# Reading the interface between a minibinder and sarcosine oxidase subunit gamma

The target is sarcosine oxidase subunit gamma from Sphingomonadales: MPDAPDMPGWCRFDTGLAVAKIHITGGADVPGRLAAALGIDTPAPNRFTGNDDIALAAIAPGEWLLTGSGESVTEAMRRAEGIEDATVLAIDLTHGRTALRLEGPEGRDWLAAFTPLDLRPERLPTGAAVRTRLADIGVFIARTGEAPAFLLIVDQSYASHLRHLLS

The starting binder has 79 residues: GAEVIDTFELVLPDGSTFRVVVERDDEYTWVWVYHLDPNGAVVTIPFAPADEPVVYQYLEDHDGEPYVLRYEDGELTVQ

The predicted pose of the binder on its target:
């Protein structure tokens, strides 16, 4: 399938991004144990951490969103599922999600027109990761850079609507 | 679109208020959290698939004191 023609210079779809959700119930110090299993720092609530291969966002108690290359995410899911004395559910969402990257003030200004989320750096610093609304669509938003930069992930069923909002 | 199914107001120890508006559509349960003081800013809008029983959200007051919001079957708690 061809990509949408004539995308704005401040955005791109990240078609190579794999996405998984990790749910864990039970156990002690689960956030730290998950982070250790993945070889990354523990993300604080509504933050993400990562390494060159993956990023892990703490989006709610017992619930994380994992992103990266397909191979890296598959391996990270396997490691998370190895955690003992807790119930772990890891779900590959890659084919059910669409990822969009926004860069610079133009991308931020477009985003601000459609989300009620306060995008000022003191309210949404680099490393922040939250679920919110983009127009009438549920969206995951992470601030990935100071320039600024953002990663947006939506359900694939909304991909056409998202492309329309970019026109 | 989504329809409002519940609303709540929770007065915090610092005297400010979380106003919580819950909406539902065929795909998601949406939880709007407004932190009401002179500025009345939206805090976050967590969501979960409509068939999940529980919605959670991390919140903070103006002093950085952490709270966890939990919504299930018409009941809201913030702790």
């Amino acid at each position: 399938m061809p990509d949408a023609p004539d995308m704005p210079g401040w955005c791109r779809f990240d078609t190579g991004l794999a996405v998984a959700k990790i749910h864990i119930t039970g156990g002690a110090d689960v956030p730290g144990r998950l982070a250790a299993a993945l070889g990354i720092d523990t993300p604080a609530p509504n933050r993400f951490t990562g390494n060159d291969d993956i990023a892990l966002a703490a989006i709610a108690p017992g619930e994380w969103l994992l992103t990266g290359s397909g191979e890296s995410v598959t391996e990270a899911m396997r490691r998370a599922e190895g955690i003992e004395d807790a119930t772990v559910l890891a779900i590959d969402l890659t084919h059910g999600r669409t990822a969009l990257r926004l860069e610079g003030p133009e991308g931020r200004d477009w985003l601000a027109a459609f989300t009620p989320l306060d995008l000022r750096p003191e309210r949404l610093p680099t490393g922040a990761a939250v679920r919110t609304r983009l127009a009438d669509i549920g969206v995951f938003i992470a601030r990935t850079g100071e320039a600024p930069a953002f990663l947006l992930i939506v359900d694939q069923s909304y991909a056409s609507h998202l492309r329309h909002l970019l026109s | 679109g989504a329809e409002v199914i519940d609303t709540f107001e929770l007065v915090l120890p610092d005297g400010s208020t979380f106003r919580v508006v819950v909406e539902r559509d065929d795909e998601y349960t949406w939880v709007w959290v407004y932190h009401l003081d002179p500025n009345g800013a939206v805090v976050t809008i967590p969501f979960a698939p409509a068939d999940e029983p529980v919605v959670y959200q991390y919140l903070e007051d103006h002093d950085g004191e952490p709270y966890v919001l939990r919504y299930e079957d018409g009941e809201l708690t913030v702790q």

The site on the target includes a strand-and-loop surface from Arg131 to Val139, a loop carrying Pro116, Asp118, Arg120 and Arg123, and a patch around Pro45 and Pro61. Every structure and effect described here is predicted, and none rests on a binding measurement.

Each round makes substitutions in the parent sequence, the best design so far. They carry forward only where stated.

## The charged loop and the surface around Arg133

Round 1. Binder residues His35 and Pro38 have no steady contact with the target. What does H35D+P38D do?

Prediction: Predicted affinity is much higher, and both substitutions enter the parent sequence. Asp35 forms a salt bridge with target Arg123, and Asp38 with Arg120 and Arg123, despite the nearby like charge of target Asp118. Binder Val42 also gains a backbone hydrogen bond to that aspartate. Charge pairing probably helps, though neither substitution is tested alone.

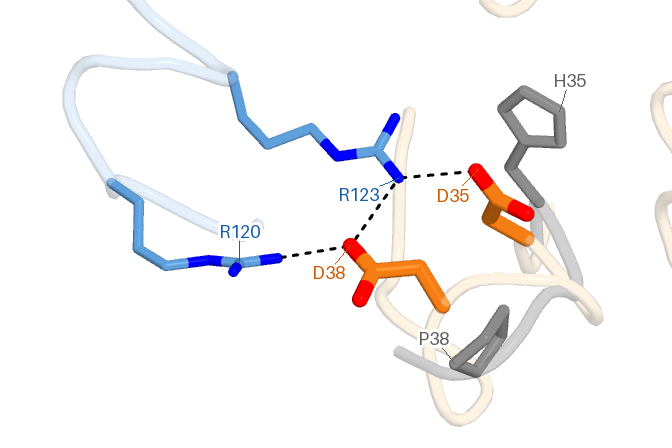
H35D+P38D near target Arg120 and Arg123, with the old binder laid onto the new pose, old side chains gray, new ones orange and target residues blue. These views use one predicted model apiece and draw its polar contacts as dashes; the description keeps to bonds found in a majority of the models.

Round 2. The binder's Trp32 rests against target Pro116 and Arg133. How does W32I fare?

Prediction: The variant has higher predicted affinity and becomes the parent sequence. Ile32 only grazes target Arg133, so the contacts do not explain the gain.

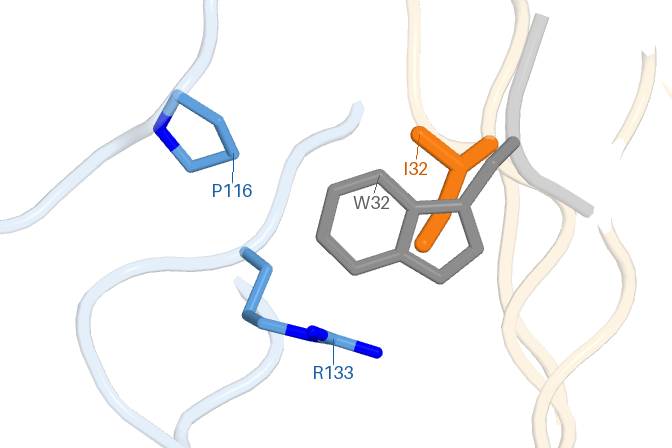
W32I beside target Pro116 and Arg133.

Round 3. While binder Ile32 grazes target Arg133, binder Ile45 meets the target's Pro116, Thr132, Arg133 and the Arg131 backbone. Binder Phe47 covers target Arg131, Thr132, Gly138 and Val139. What follows from I32E+I45V+F47Y?

Prediction: Predicted affinity is lower. Glu32 gains a salt bridge to target Arg133 and Tyr47 a hydrogen bond to the target's Val139 backbone, but Val45 loses target Pro116 and Arg131. The new polar pairs may not repay the cost of shedding water and losing nonpolar contact.

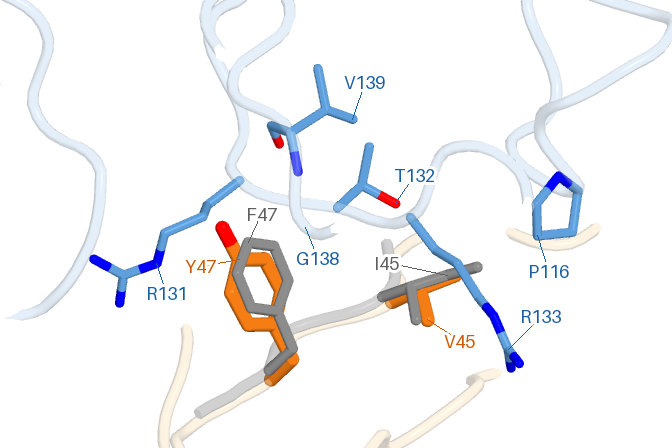
F47Y+I45V with target Pro116, Arg131 to Arg133, Gly138 and Val139.

Round 4. Binder loop residue Val42 touches target Pro116 and Leu117 and bonds to the Asp118 backbone. What if it changes together with the same two isoleucines, in I32D+V42P+I45V?

Prediction: Much lower predicted affinity results. Asp32 pairs with target Arg133, but Pro42 keeps only target Pro116, which Val45 again loses. Proline has no amide hydrogen to donate, which may explain the vanished bond to target Asp118 and part of the decline.

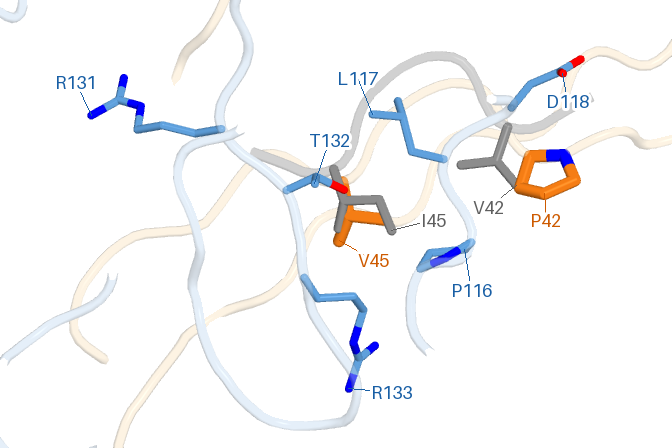
I45V+V42P with target Pro116 to Asp118 and Arg131 to Arg133.

## The Pro61 patch and the binder's contact loop

Round 5. Glu60, on the binder's fifth strand, forms a salt bridge with target Arg47. What is the effect of E60D?

Prediction: It lowers predicted affinity. Asp60 has no lasting target contact, probably because the same charge on a side chain one carbon shorter cannot reach the arginine.

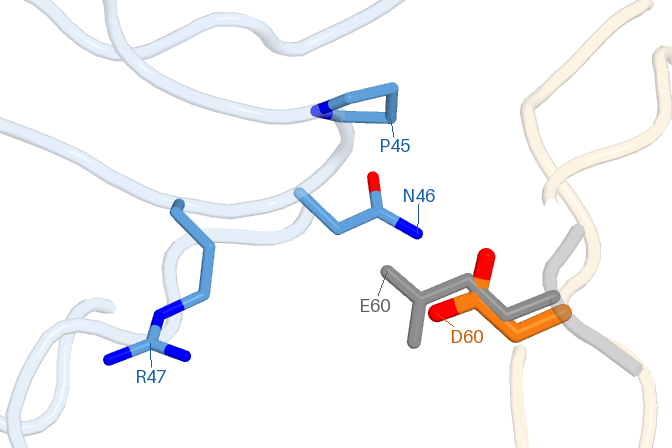
E60D near target Pro45, Asn46 and Arg47.

Round 6. Binder Val68 leans on target Pro61 from the sixth strand. How does V68E compare?

Prediction: Predicted affinity is about the same. Glu68 still touches the proline, suggesting that this position tolerates a polar group.

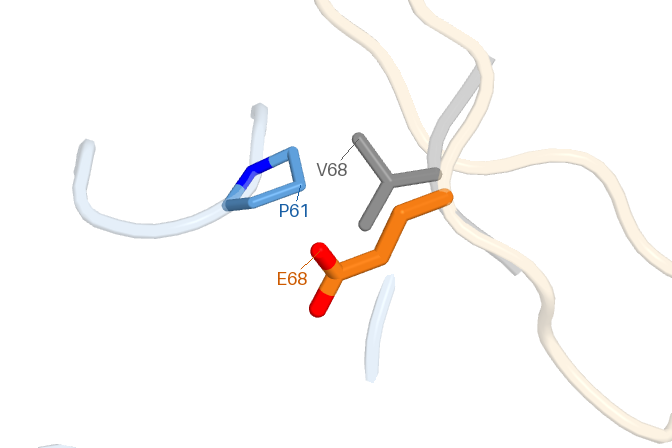
V68E beside target Pro61.

Round 7. Binder Val42 holds the target's Pro116 to Asp118, while binder Tyr58 lies across target Pro45 and Ala58 to Pro61, with a backbone hydrogen bond to Asn46. What comes of V42L+Y58E?

Prediction: Predicted affinity is far lower, and no reliable bound arrangement emerges. Placing a charge on a largely nonpolar patch is a plausible cause, but Leu42 may contribute.

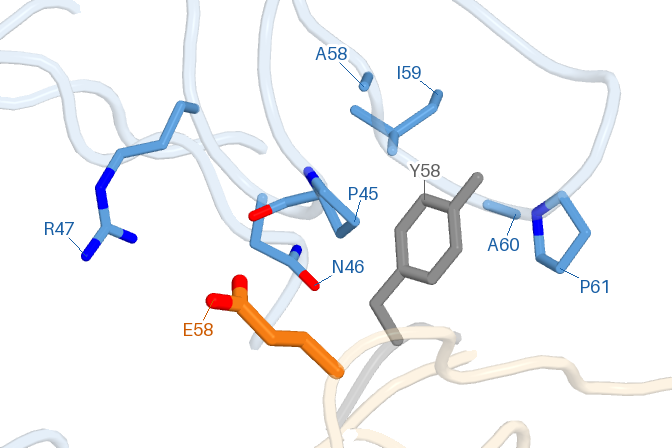
Y58E with target Pro45 to Arg47 and Ala58 to Pro61.

Round 8. In the binder's loop, Val43 brushes target Leu117 and Arg123. What does V43S bring?

Prediction: This variant has lower predicted affinity. Ser43 makes the same light contacts, which leaves the loss unexplained.

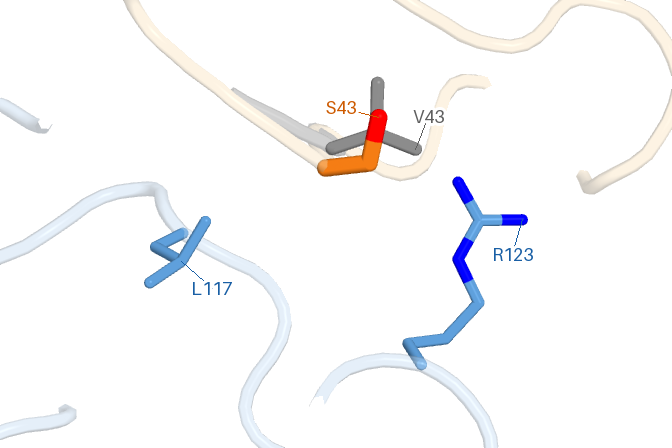
V43S near target Leu117 and Arg123.

Round 9. Binder Tyr58 spans the target patch from Pro45 to Pro61. What happens with another aromatic residue, in Y58W?

Prediction: Predicted affinity is much lower. The binder cannot be placed with confidence, so its contacts are unknown. The larger double ring may not fit from this backbone position.

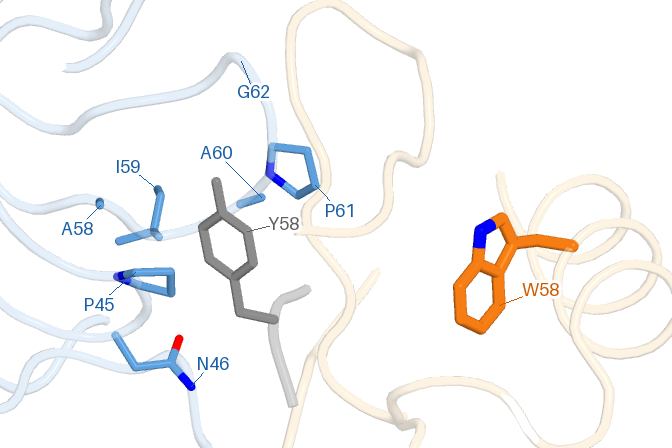
Y58W laid onto the earlier design's pose, with target Pro45, Asn46 and Ala58 to Gly62.

Round 10. Binder Gln57 hydrogen-bonds to the backbone of target Arg131, while binder Tyr58 and Glu60 engage the target's Pro61 patch and Arg47. Where does Q57W+Y58L+E60D lead?

Prediction: Predicted affinity hardly moves. Leu58 and Asp60 make no steady contact, but Trp57 covers target Pro45, Asn46 and Ala58 to Pro61. It seems to take over the tyrosine's job from next door, offsetting the other losses.

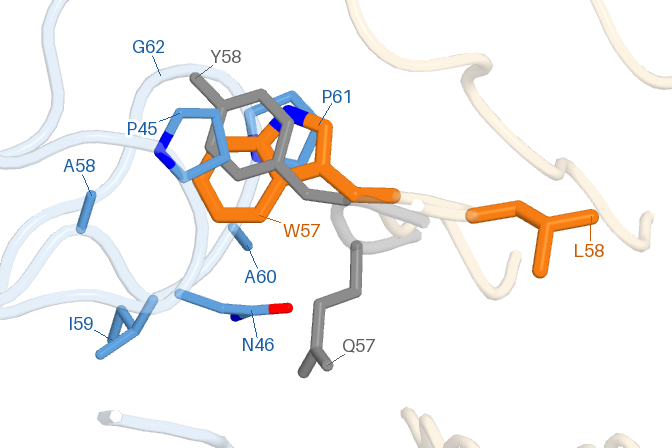
Q57W+Y58L with target Pro45, Asn46 and Ala58 to Gly62.

Round 11. What if binder Gln57, bonded to the target's Arg131 backbone, changes alone in Q57M?

Prediction: There is little change in predicted affinity. Met57 gives up the bond and just reaches target Pro61, so that bond appears dispensable.

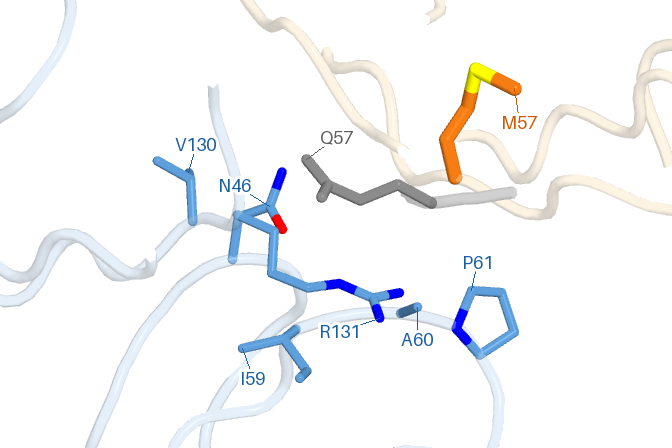
Q57M near target Asn46, Pro61 and Arg131.

## The strands around Arg133 and Gly138

Round 12. Binder Trp30 lies on target Arg133 and Asp136 to Gly138, and binder Phe47 on target Arg131, Thr132, Gly138 and Val139. How does W30S+F47Q turn out?

Prediction: Predicted affinity is far lower. Ser30 and Gln47 only skim the target. Broad rings probably suit the flat surface offered by glycine and the arginine stems, though the two substitutions cannot be judged separately.

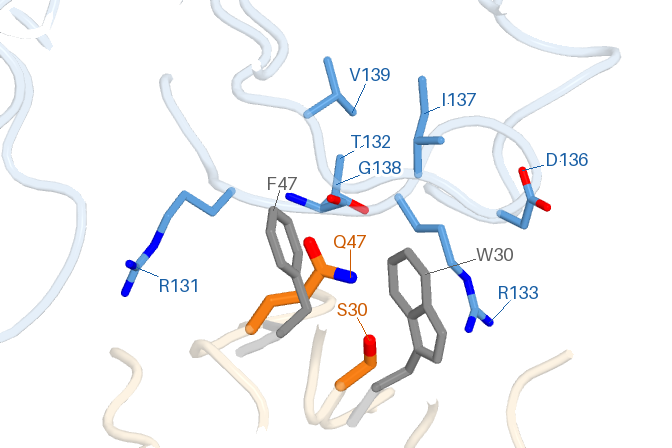
F47Q+W30S with target Arg131 to Arg133 and Asp136 to Val139.

Round 13. Binder Ile45 contacts target Pro116 and Arg131 to Arg133, and binder Tyr56 touches target Ala60 and Pro61. What does I45G+Y56L do?

Prediction: The pair gives much lower predicted affinity. Gly45 retains only faint contacts, while Leu56 keeps target Pro61. Glycine likely leaves a gap and loosens the loop, although its effect is not isolated.

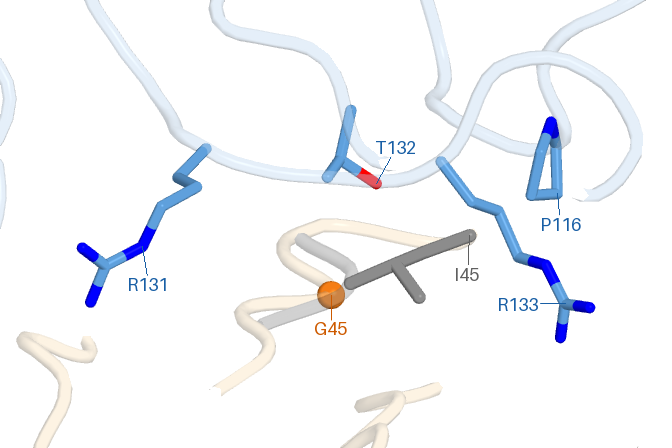
I45G with target Pro116 and Arg131 to Arg133.

## Around Pro45, Pro61 and Arg123

Round 14. Binder Tyr56 meets target Ala60 and Pro61, binder Gln57 bonds to target Arg131, and binder Pro66 touches target Pro45. What results from Y56N+Q57F+P66S?

Prediction: Predicted affinity is higher, and all three join the parent sequence. Asn56 keeps target Pro61, Phe57 lightly touches it, and Ser66 keeps target Pro45. Elsewhere, binder Tyr28 gains contact with target Gly138, and binder Asp35 settles against target Arg123. These shifts point to no single cause.

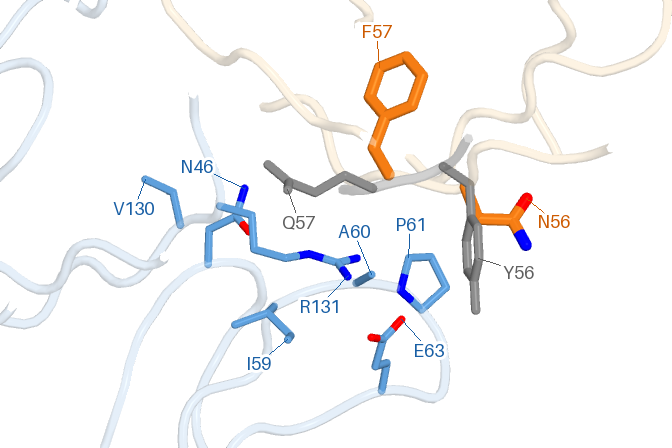
Y56N+Q57F near target Ala60, Pro61 and Arg131.

Round 15. Binder Tyr58 now covers target Pro45, Asn46 and Ala58 to Pro61. How does Y58M compare?

Prediction: Predicted affinity stays roughly level. Met58 lies against target Pro45 and Ile59 to Pro61, with a backbone hydrogen bond to Asn46. A flexible nonpolar chain can apparently stand in for the ring.

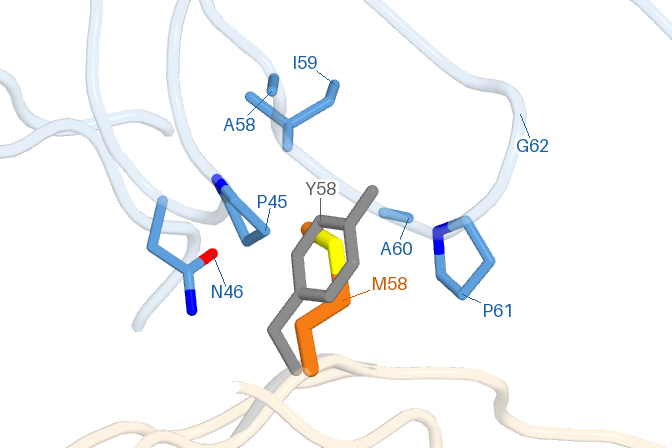
Y58M with target Pro45, Asn46 and Ala58 to Gly62.

Round 16. Binder Asp35 pairs with target Arg123, and binder Val68 rests on target Pro61. What is the effect of D35P+V68T?

Prediction: Together they lower predicted affinity. Thr68 keeps its contact, but Pro35 has no steady partner, and binder Asp38 also loses its bridge to target Arg123. Since binder position 68 tolerates glutamate, the likelier cause is proline, which removes a charge and fits poorly in strands.

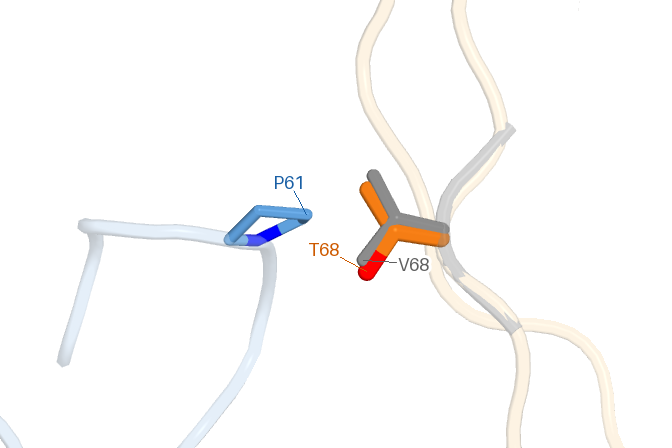
V68T beside target Pro61.

## The whole interface

The best design comes from round 14. It carries W32I+H35D+P38D+Y56N+Q57F+P66S and has a confidently modelled interface, with much higher predicted affinity than the start.

Its sequence is: GAEVIDTFELVLPDGSTFRVVVERDDEYTWVIVYDLDDNGAVVTIPFAPADEPVVNFYLEDHDGESYVLRYEDGELTVQ

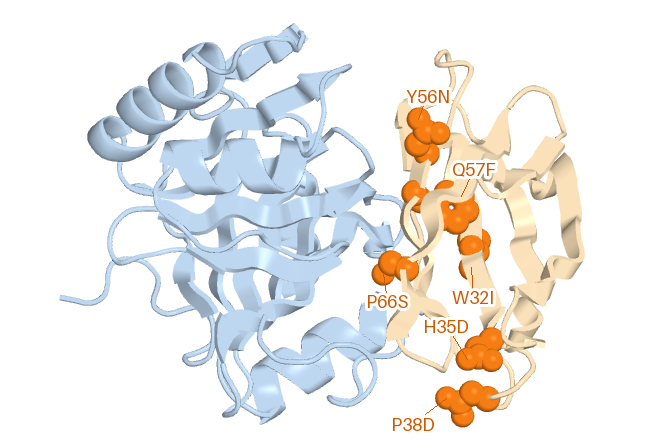
The final complex, with the target pale blue, the binder pale orange and side chains that differ from the start as orange spheres.

The predictions favor acidic side chains facing particular target arginines: aspartates at binder positions 35 and 38 for Arg120 and Arg123, and the longer glutamate at 60 for Arg47. Around target Arg133 and Gly138, they favor nonpolar coverage from binder Trp30, Ile45 and Phe47, with isoleucine preferred to tryptophan at 32. Valines at binder positions 42 and 43 suit the target loop around Leu117. The target's Pro61 patch accepts tyrosine or methionine at binder position 58, or tryptophan at 57 in one combination. Binder Asn56, Phe57 and Ser66 are favored as a set.

The predictions argue against tryptophan at binder position 58, serine at 43 and shortening Glu60 on its own. On the less direct evidence of combined substitutions, they also disfavor acids at 32 or 58, proline at 35 or 42, smaller residues at 45, and polar replacements for the rings at 30 and 47. A new salt bridge does not by itself guarantee higher predicted affinity, so it is best added with the existing packing left intact.